The binder covers a largely helical face of the anti-sigma B factor antagonist from Bacillaceae, a patch of hydrophobic side chains edged with polar and charged ones. Our binder is an antibody Fv, with VH and VL each numbered sequentially. Every structure and binding effect here is predicted by computation, and none is measured.

The target: MLEINSTSVADKSMTVFLSGYIDITTASILTTYVEQLDELHHKTLSLNFKDVSFIDSTGIGAILKIIFSSQDQDFEVKLEEMSTELKDILEMVGVFRILEAVQRD

The starting design: VH: QVQLVQSGAEVKKPGSSVKVSCKASGYGVTSNEINWVRQAPGQGLEWMGEIDLESGDTYYNEKFKAKATITADKSTSTAYMELSSLRSEDTAVYYCARPKYKGLYFFPYWGQGTTVTVSS VL: DIQMTQSPSSLSASVGDRVTITCRASQDILIYLNWYQQKPGKAPKLLIYYVTILQSGVPSRFSGSGSGTDFTFTISSLQPEDIATYFCQQSYELPLTFGGGTKVEIK

Co-folded model of the target and the binder:
Amino acid sequence: MLEINSTSVADKSMTVFLSGYIDITTASILTTYVEQLDELHHKTLSLNFKDVSFIDSTGIGAILKIIFSSQDQDFEVKLEEMSTELKDILEMVGVFRILEAVQRD
Amino acid sequence: QVQLVQSGAEVKKPGSSVKVSCKASGYGVTSNEINWVRQAPGQGLEWMGEIDLESGDTYYNEKFKAKATITADKSTSTAYMELSSLRSEDTAVYYCARPKYKGLYFFPYWGQGTTVTVSS
Amino acid sequence: DIQMTQSPSSLSASVGDRVTITCRASQDILIYLNWYQQKPGKAPKLLIYYVTILQSGVPSRFSGSGSGTDFTFTISSLQPEDIATYFCQQSYELPLTFGGGTKVEIK
């Protein structure tokens, strides 16, 4: 189960709060939610993982899809408040290296 | 749009050399890397190596290190690959390919291919 | 070097059929797997990168799954224009390596 809430923080950013599991059963919920957000152009989208308890390879694919779409749709992505365990998983897979490569110029 | 244009087909004798070019143009990519991939007739794809057009840094597949020399001209955004001591088994289509992002090795951009035929 | 083994080497299916191609890596490559389509006389065309992400302009009938060493490419409903050879490619480490290809035909 994945619950998603968002809030706009000033005109230049939006935070999407994720709670629960990001896996094969929920990954499309996350990507669809982000695809339906208006007004990301020239803004920062922050994905907040404070309440995320589980992620699998399909869930990582959803995060990567959002990262790659950010270049096409001209917004920035930040990944925030990851647990130590989640951060280690994303580091092992190379998500932070990929994010840096996409957002470098 | 992003475009990779390669030099034309070549017919060469065994023992000679050939230099294939790949000119990059367009915008919308953050990568300066050009990769070379070969495909022998009826065969699969083999990665040969890469060059960063900005730094000139190269990385070779060890299988092709003695056969291929990859260079670049930054001022014309052109990569070159020279194949030496040509043999009949070097007959292949040679492609250049370019990633969208530096260091991410998936290739949305390909040249049209350059056919090199080595025959006596 | 990482060996990429595709199966089958060729297949025939009817228009509308579900087509499945597998790719196996000789070692764990995590999610670093891409899929290409190649038609005769043409350069390869990127379809899918990082296992599951569709390249812009690629129809949704194409999909990918897997992680680690075992990967699957699926065409949910085969169309006449899908006649081609399909290749997997690992991007986990250099040298980059490709699978041997799967030739897909309409019967």

At the outset, VH Tyr101, Leu104 and Phe106 and VL Tyr49, Tyr50 and Ile53 surround target Phe68. VL Ile31 and Tyr32 meet target Val93, and VH Lys100 forms a salt bridge with target Asp72. Each mutant is built from and compared with the reference, the best design so far.

We begin with VL Y32L, which is predicted to bind far worse. This CDR-L1 tyrosine lies against target Val93 and hydrogen-bonds to its backbone. Leucine rests on target Arg97 and Ile98 instead, while VL Leu30 picks up Val93 and VH Tyr101 loses target Ala101. The new packing apparently cannot replace the ring and its hydrogen bond.

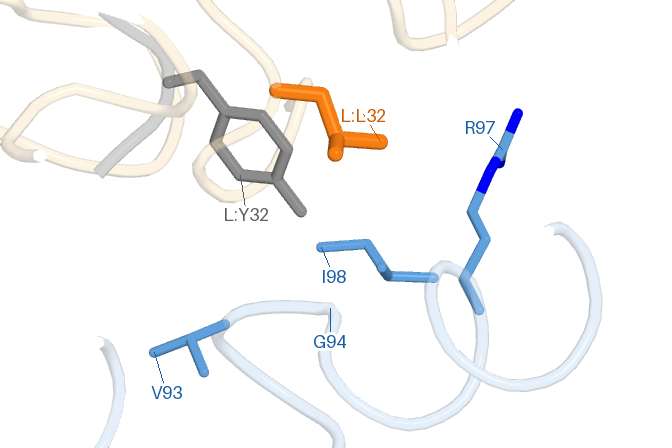
VL Y32L beside target Val93, Arg97 and Ile98, with the old side chain gray, the new one orange and target residues blue. Dashes in these pictures mark polar contacts in a single prediction; only those that persist from model to model count as bonds in the text.

With VH Y101W and L104F together, predicted affinity decreases sharply. In CDR-H3, Tyr101 covers target Phe68, Gln71, Ala101 and Val102, and Leu104 sits against target Phe68, Ile98 and Ala101. The mutant has no reliable pose; larger rings may crowd this shared surface.

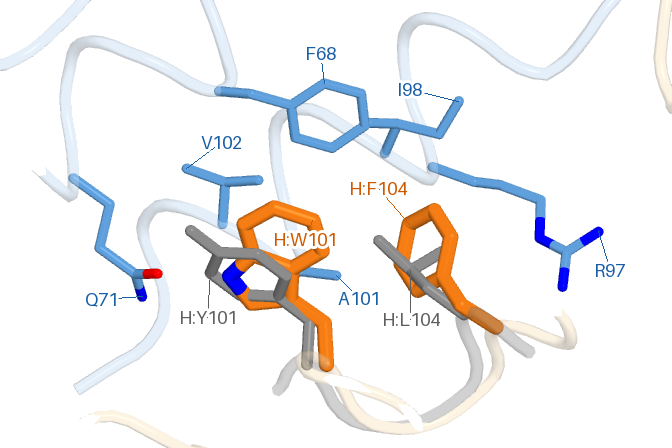
VH Y101W and L104F with target Phe68, Gln71, Ile98, Ala101 and Val102.

VL Y50M ranks far worse. The CDR-L2 tyrosine packs against target Leu64, Phe68 and Ile98, whereas methionine only grazes them, and VH Tyr101 again loses target Ala101. Hydrophobicity alone seems insufficient without the broad ring.

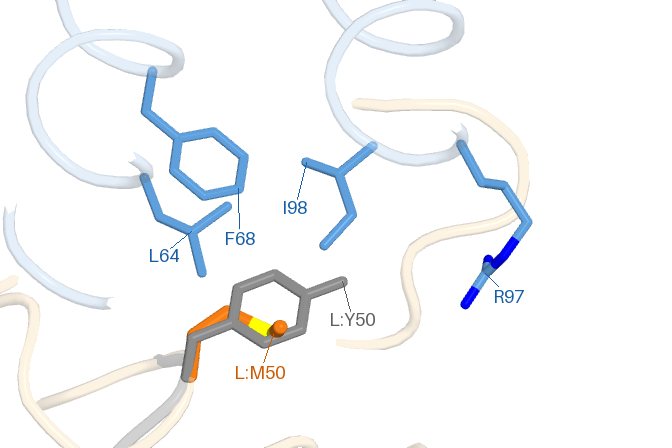
VL Y50M with target Leu64, Phe68 and Ile98.

Combining VH T30N with VL Y50R is predicted to be severely damaging. Thr30, in CDR-H1, only brushes target Ala101, while arginine would bring charge into Tyr50's hydrophobic seat. That makes arginine the likelier culprit, but no dependable pose emerges and the edits are not separated.

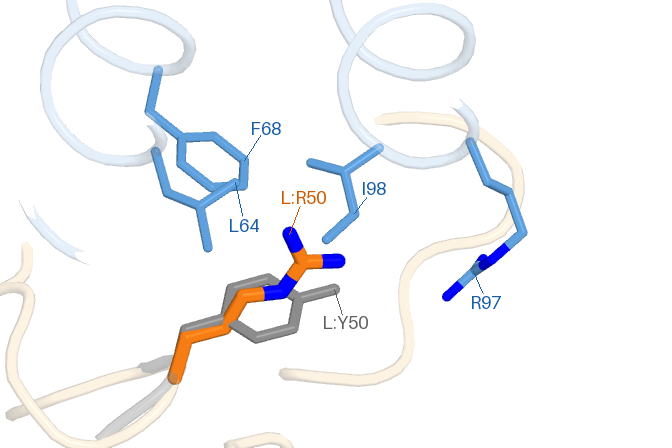
VL Y50R overlaid on the earlier pose, with target Leu64, Phe68 and Ile98.

VH Y101D with VL Y32S is predicted to impair binding greatly. Small polar residues replace two tyrosines, one on target Phe68 and the other on target Val93. The placement becomes uncertain, plausibly because so much packing surface disappears.

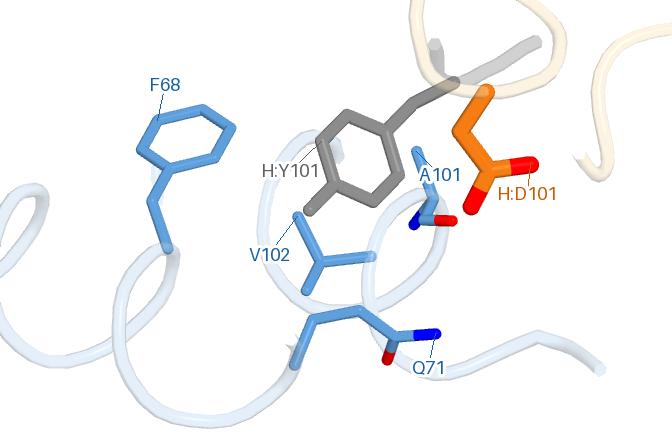
VH Y101D overlaid on the earlier pose, with target Phe68, Gln71, Ala101 and Val102.

VH Y105N with VL T52G ranks better and becomes the reference. Neither tyrosine nor asparagine at this CDR-H3 position holds a steady contact. In CDR-L2, a glancing touch on target Gly61 gives way to one on target Lys65, and VL Tyr50 loses target Leu64. These contacts do not explain the gain.

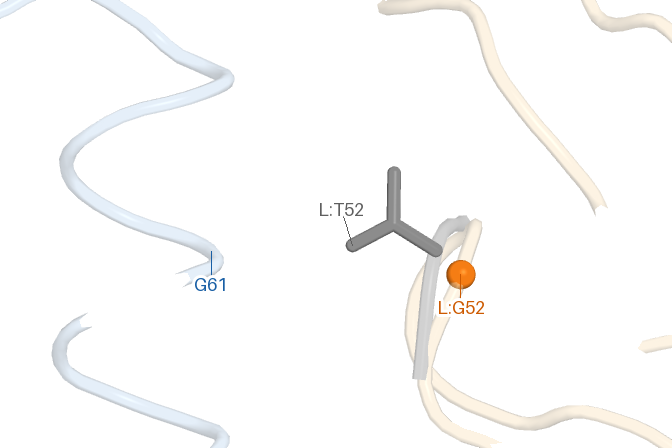
VL T52G with target Gly61.

Predicted affinity decreases steeply with VH F106K and VL Y49W. Both original rings, one in CDR-H3 and one in the framework, lean on target Phe68. The mutant cannot be placed with confidence; added charge, added bulk or both may disturb this aromatic cluster.

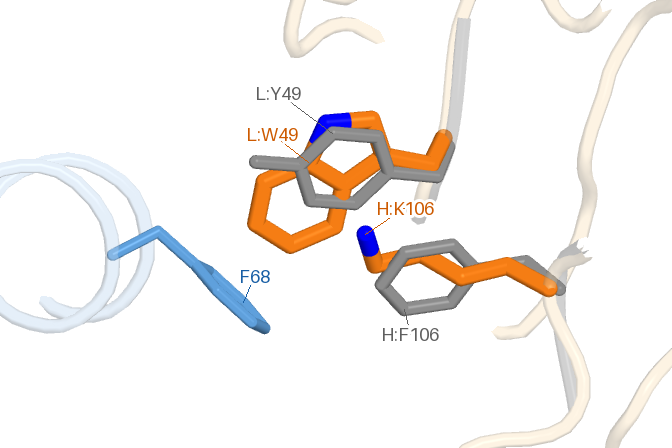
VH F106K and VL Y49W overlaid on the earlier pose, with target Phe68.

VL I53N, on its own, is predicted to bind much worse. The CDR-L2 isoleucine lies across target Leu64, Lys65 and Phe68, and with asparagine no convincing pose remains. The two are similar in size, so nonpolar character probably matters here.

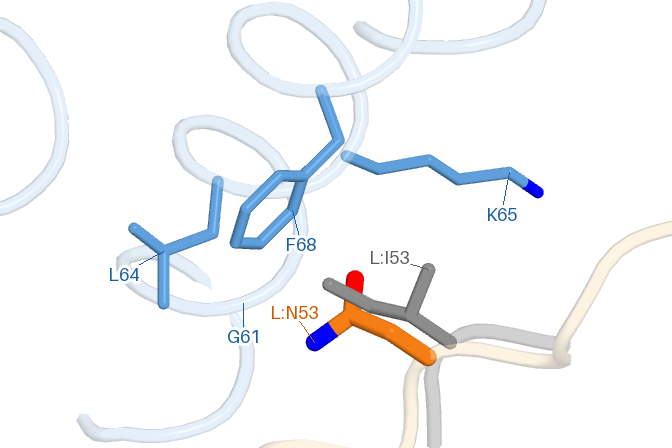
VL I53N with target Gly61, Leu64, Lys65 and Phe68.

VL Y49R is predicted to be highly damaging. Arginine still packs against target Phe68, as tyrosine does, and VL Tyr50 even regains target Leu64. The contacts leave the drop unexplained, though a flexible, charged side chain may fit here less well than a ring.

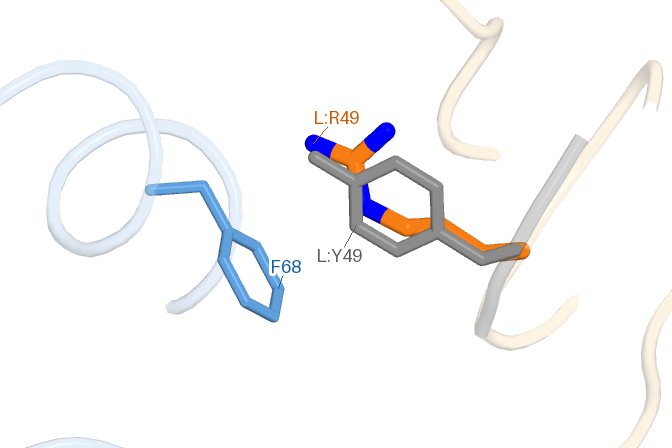
VL Y49R with target Phe68.

The mutant carrying VH Y101I and L104V ranks far worse. Both edits put smaller, beta-branched residues into the CDR-H3 surface that covers target Phe68, Ile98 and Val102. No trustworthy pose results, suggesting that reach and shape count alongside hydrophobicity.

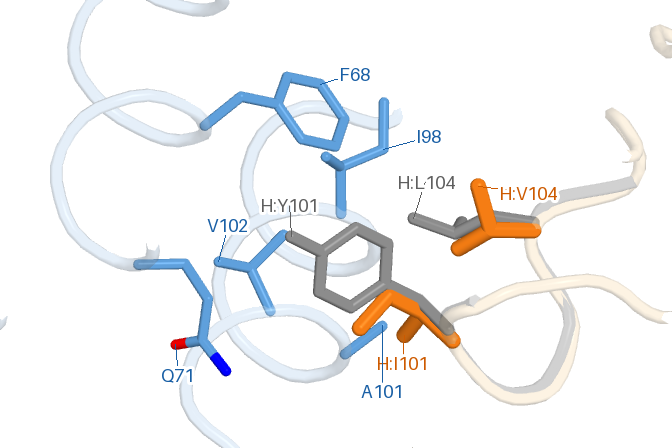
VH Y101I and L104V overlaid on the earlier pose, with target Phe68, Gln71, Ile98, Ala101 and Val102.

Together, VH L104M and VL Y50G are predicted to impair binding severely. Leucine and tyrosine both contact target Phe68 and Ile98, and the mutant's pose is unresolved. Glycine probably leaves a gap, so we cannot judge methionine separately.

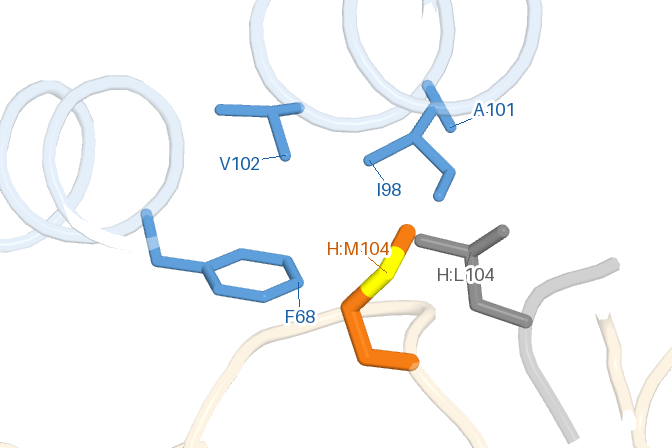
VH L104M with target Phe68, Ile98, Ala101 and Val102.

For VH L104F with VL Y49V, predicted affinity decreases markedly. One neighbor of target Phe68 grows while another shrinks and loses its ring. Either could spoil the fit, and without a reliable pose we cannot say which.

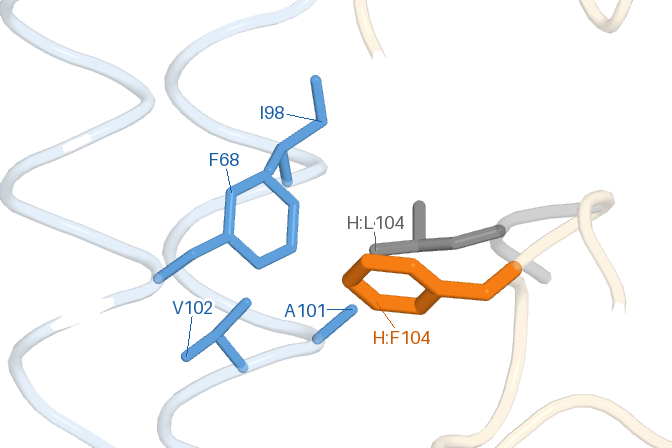
VH L104F overlaid on the earlier pose, with target Phe68, Ile98, Ala101 and Val102.

VH Y101L with VL Y32I is predicted to bind far worse, and its placement is uncertain. In this reference, VL Tyr32 hydrogen-bonds to target Arg97 as well as the Val93 backbone. Isoleucine's side chain can make neither bond, and leucine lacks the ring that VH Tyr101 lays on target Phe68.

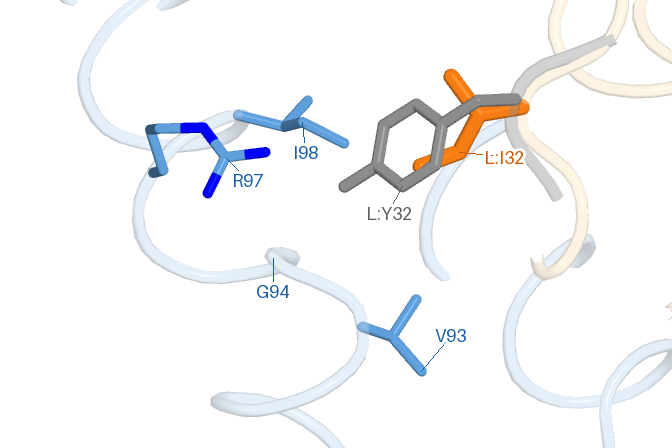
VL Y32I overlaid on the earlier pose, with target Val93, Gly94, Arg97 and Ile98.

VH N32R is predicted to improve binding, and we carry it forward. The CDR-H1 asparagine has no steady contact, while the longer arginine just reaches Asp105, the target's last residue. Opposite charges may help, though the contact is faint.

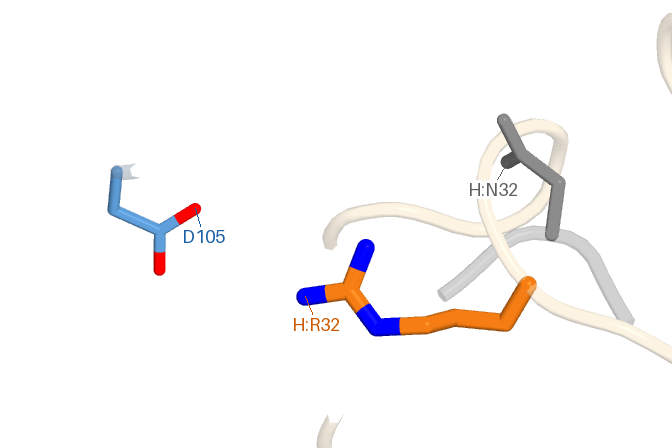
VH N32R with target Asp105.

VH N105Y with VL G52T, reversing the earlier pair, ranks about the same, so the reference stays. VH position 105 still has no steady contact, VL position 52 still grazes target Lys65, and VL Tyr50 recovers target Leu64. With VH Arg32 present, that pair seems to matter little.

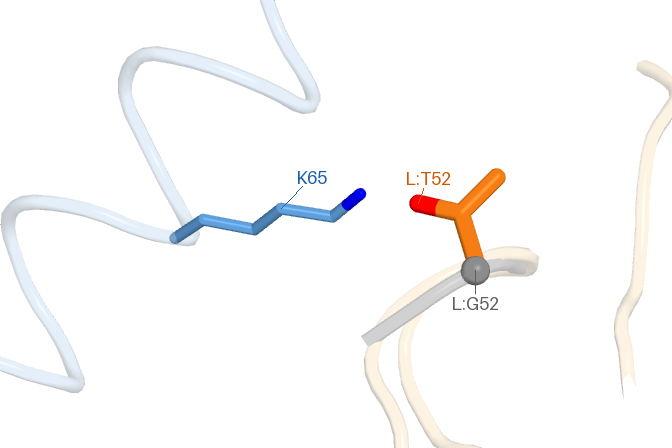
VL G52T with target Lys65.

VH Y101V with VL I31Q ranks much worse, with no dependable pose. Valine shortens the reach toward target Phe68 and Val102, while glutamine puts a polar group where the CDR-L1 isoleucine meets target Val93. Both plausibly weaken hydrophobic packing.

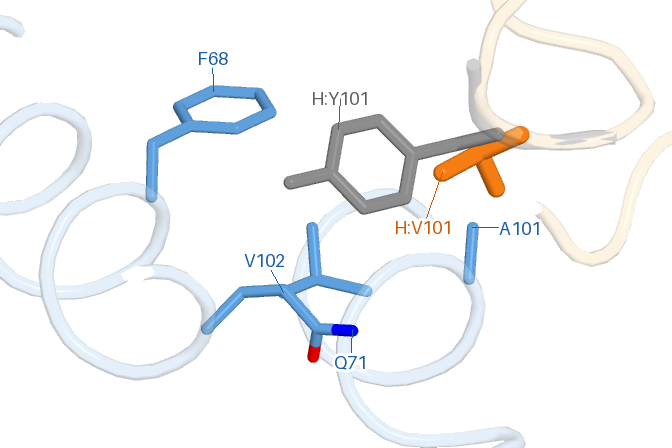
VH Y101V overlaid on the earlier pose, with target Phe68, Gln71, Ala101 and Val102.

VH G103D with VL L96F is predicted to be advantageous and becomes the reference. The CDR-H3 glycine, whose backbone hydrogen-bonds to target Arg97 in the starting design, has no steady contact by now; aspartate lightly touches target Arg97 and Arg104. In CDR-L3, neither leucine nor phenylalanine steadily contacts the target. Charge attraction is plausible, but neither edit is tested alone.

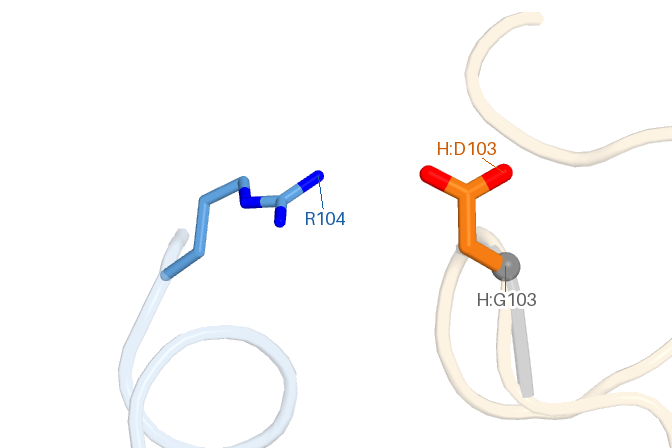
VH G103D with target Arg104.

This mutant is the best design overall, carrying VH N32R, G103D and Y105N with VL T52G and L96F. It ranks far better than the start, and its interface is confidently modelled.

Its sequence: VH: QVQLVQSGAEVKKPGSSVKVSCKASGYGVTSREINWVRQAPGQGLEWMGEIDLESGDTYYNEKFKAKATITADKSTSTAYMELSSLRSEDTAVYYCARPKYKDLNFFPYWGQGTTVTVSS VL: DIQMTQSPSSLSASVGDRVTITCRASQDILIYLNWYQQKPGKAPKLLIYYVGILQSGVPSRFSGSGSGTDFTFTISSLQPEDIATYFCQQSYELPFTFGGGTKVEIK

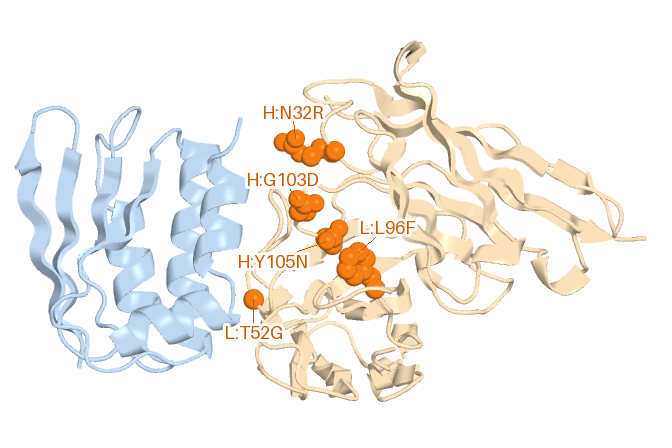
The final complex, with the target pale blue, the binder pale orange and side chains that differ from the start as orange spheres.

So what does this target want? The predictions favor enclosing target Phe68 with aromatic rings at VH 101 and 106 and VL 49 and 50, completed by VH Leu104 and VL Ile53. At target Val93, they favor hydrophobic VL Ile31 and a tyrosine at VL 32 that both packs and hydrogen-bonds. The evidence is clearest for VL 32, 49, 50 and 53, each edited alone; the other positions change only in pairs.

Around that core, the final model keeps VH Lys100 paired with target Asp72 and shows VL Ser67 hydrogen-bonded to target Ser57, though neither is tested. The predictions favor seeking gains at the rim, with complementary charges such as VH Arg32 near target Asp105 and, less certainly, VH Asp103 near the target's arginines. They disfavor shrinking or enlarging the core side chains, trading their rings for aliphatic groups, or bringing polar and charged replacements onto the hydrophobic patch.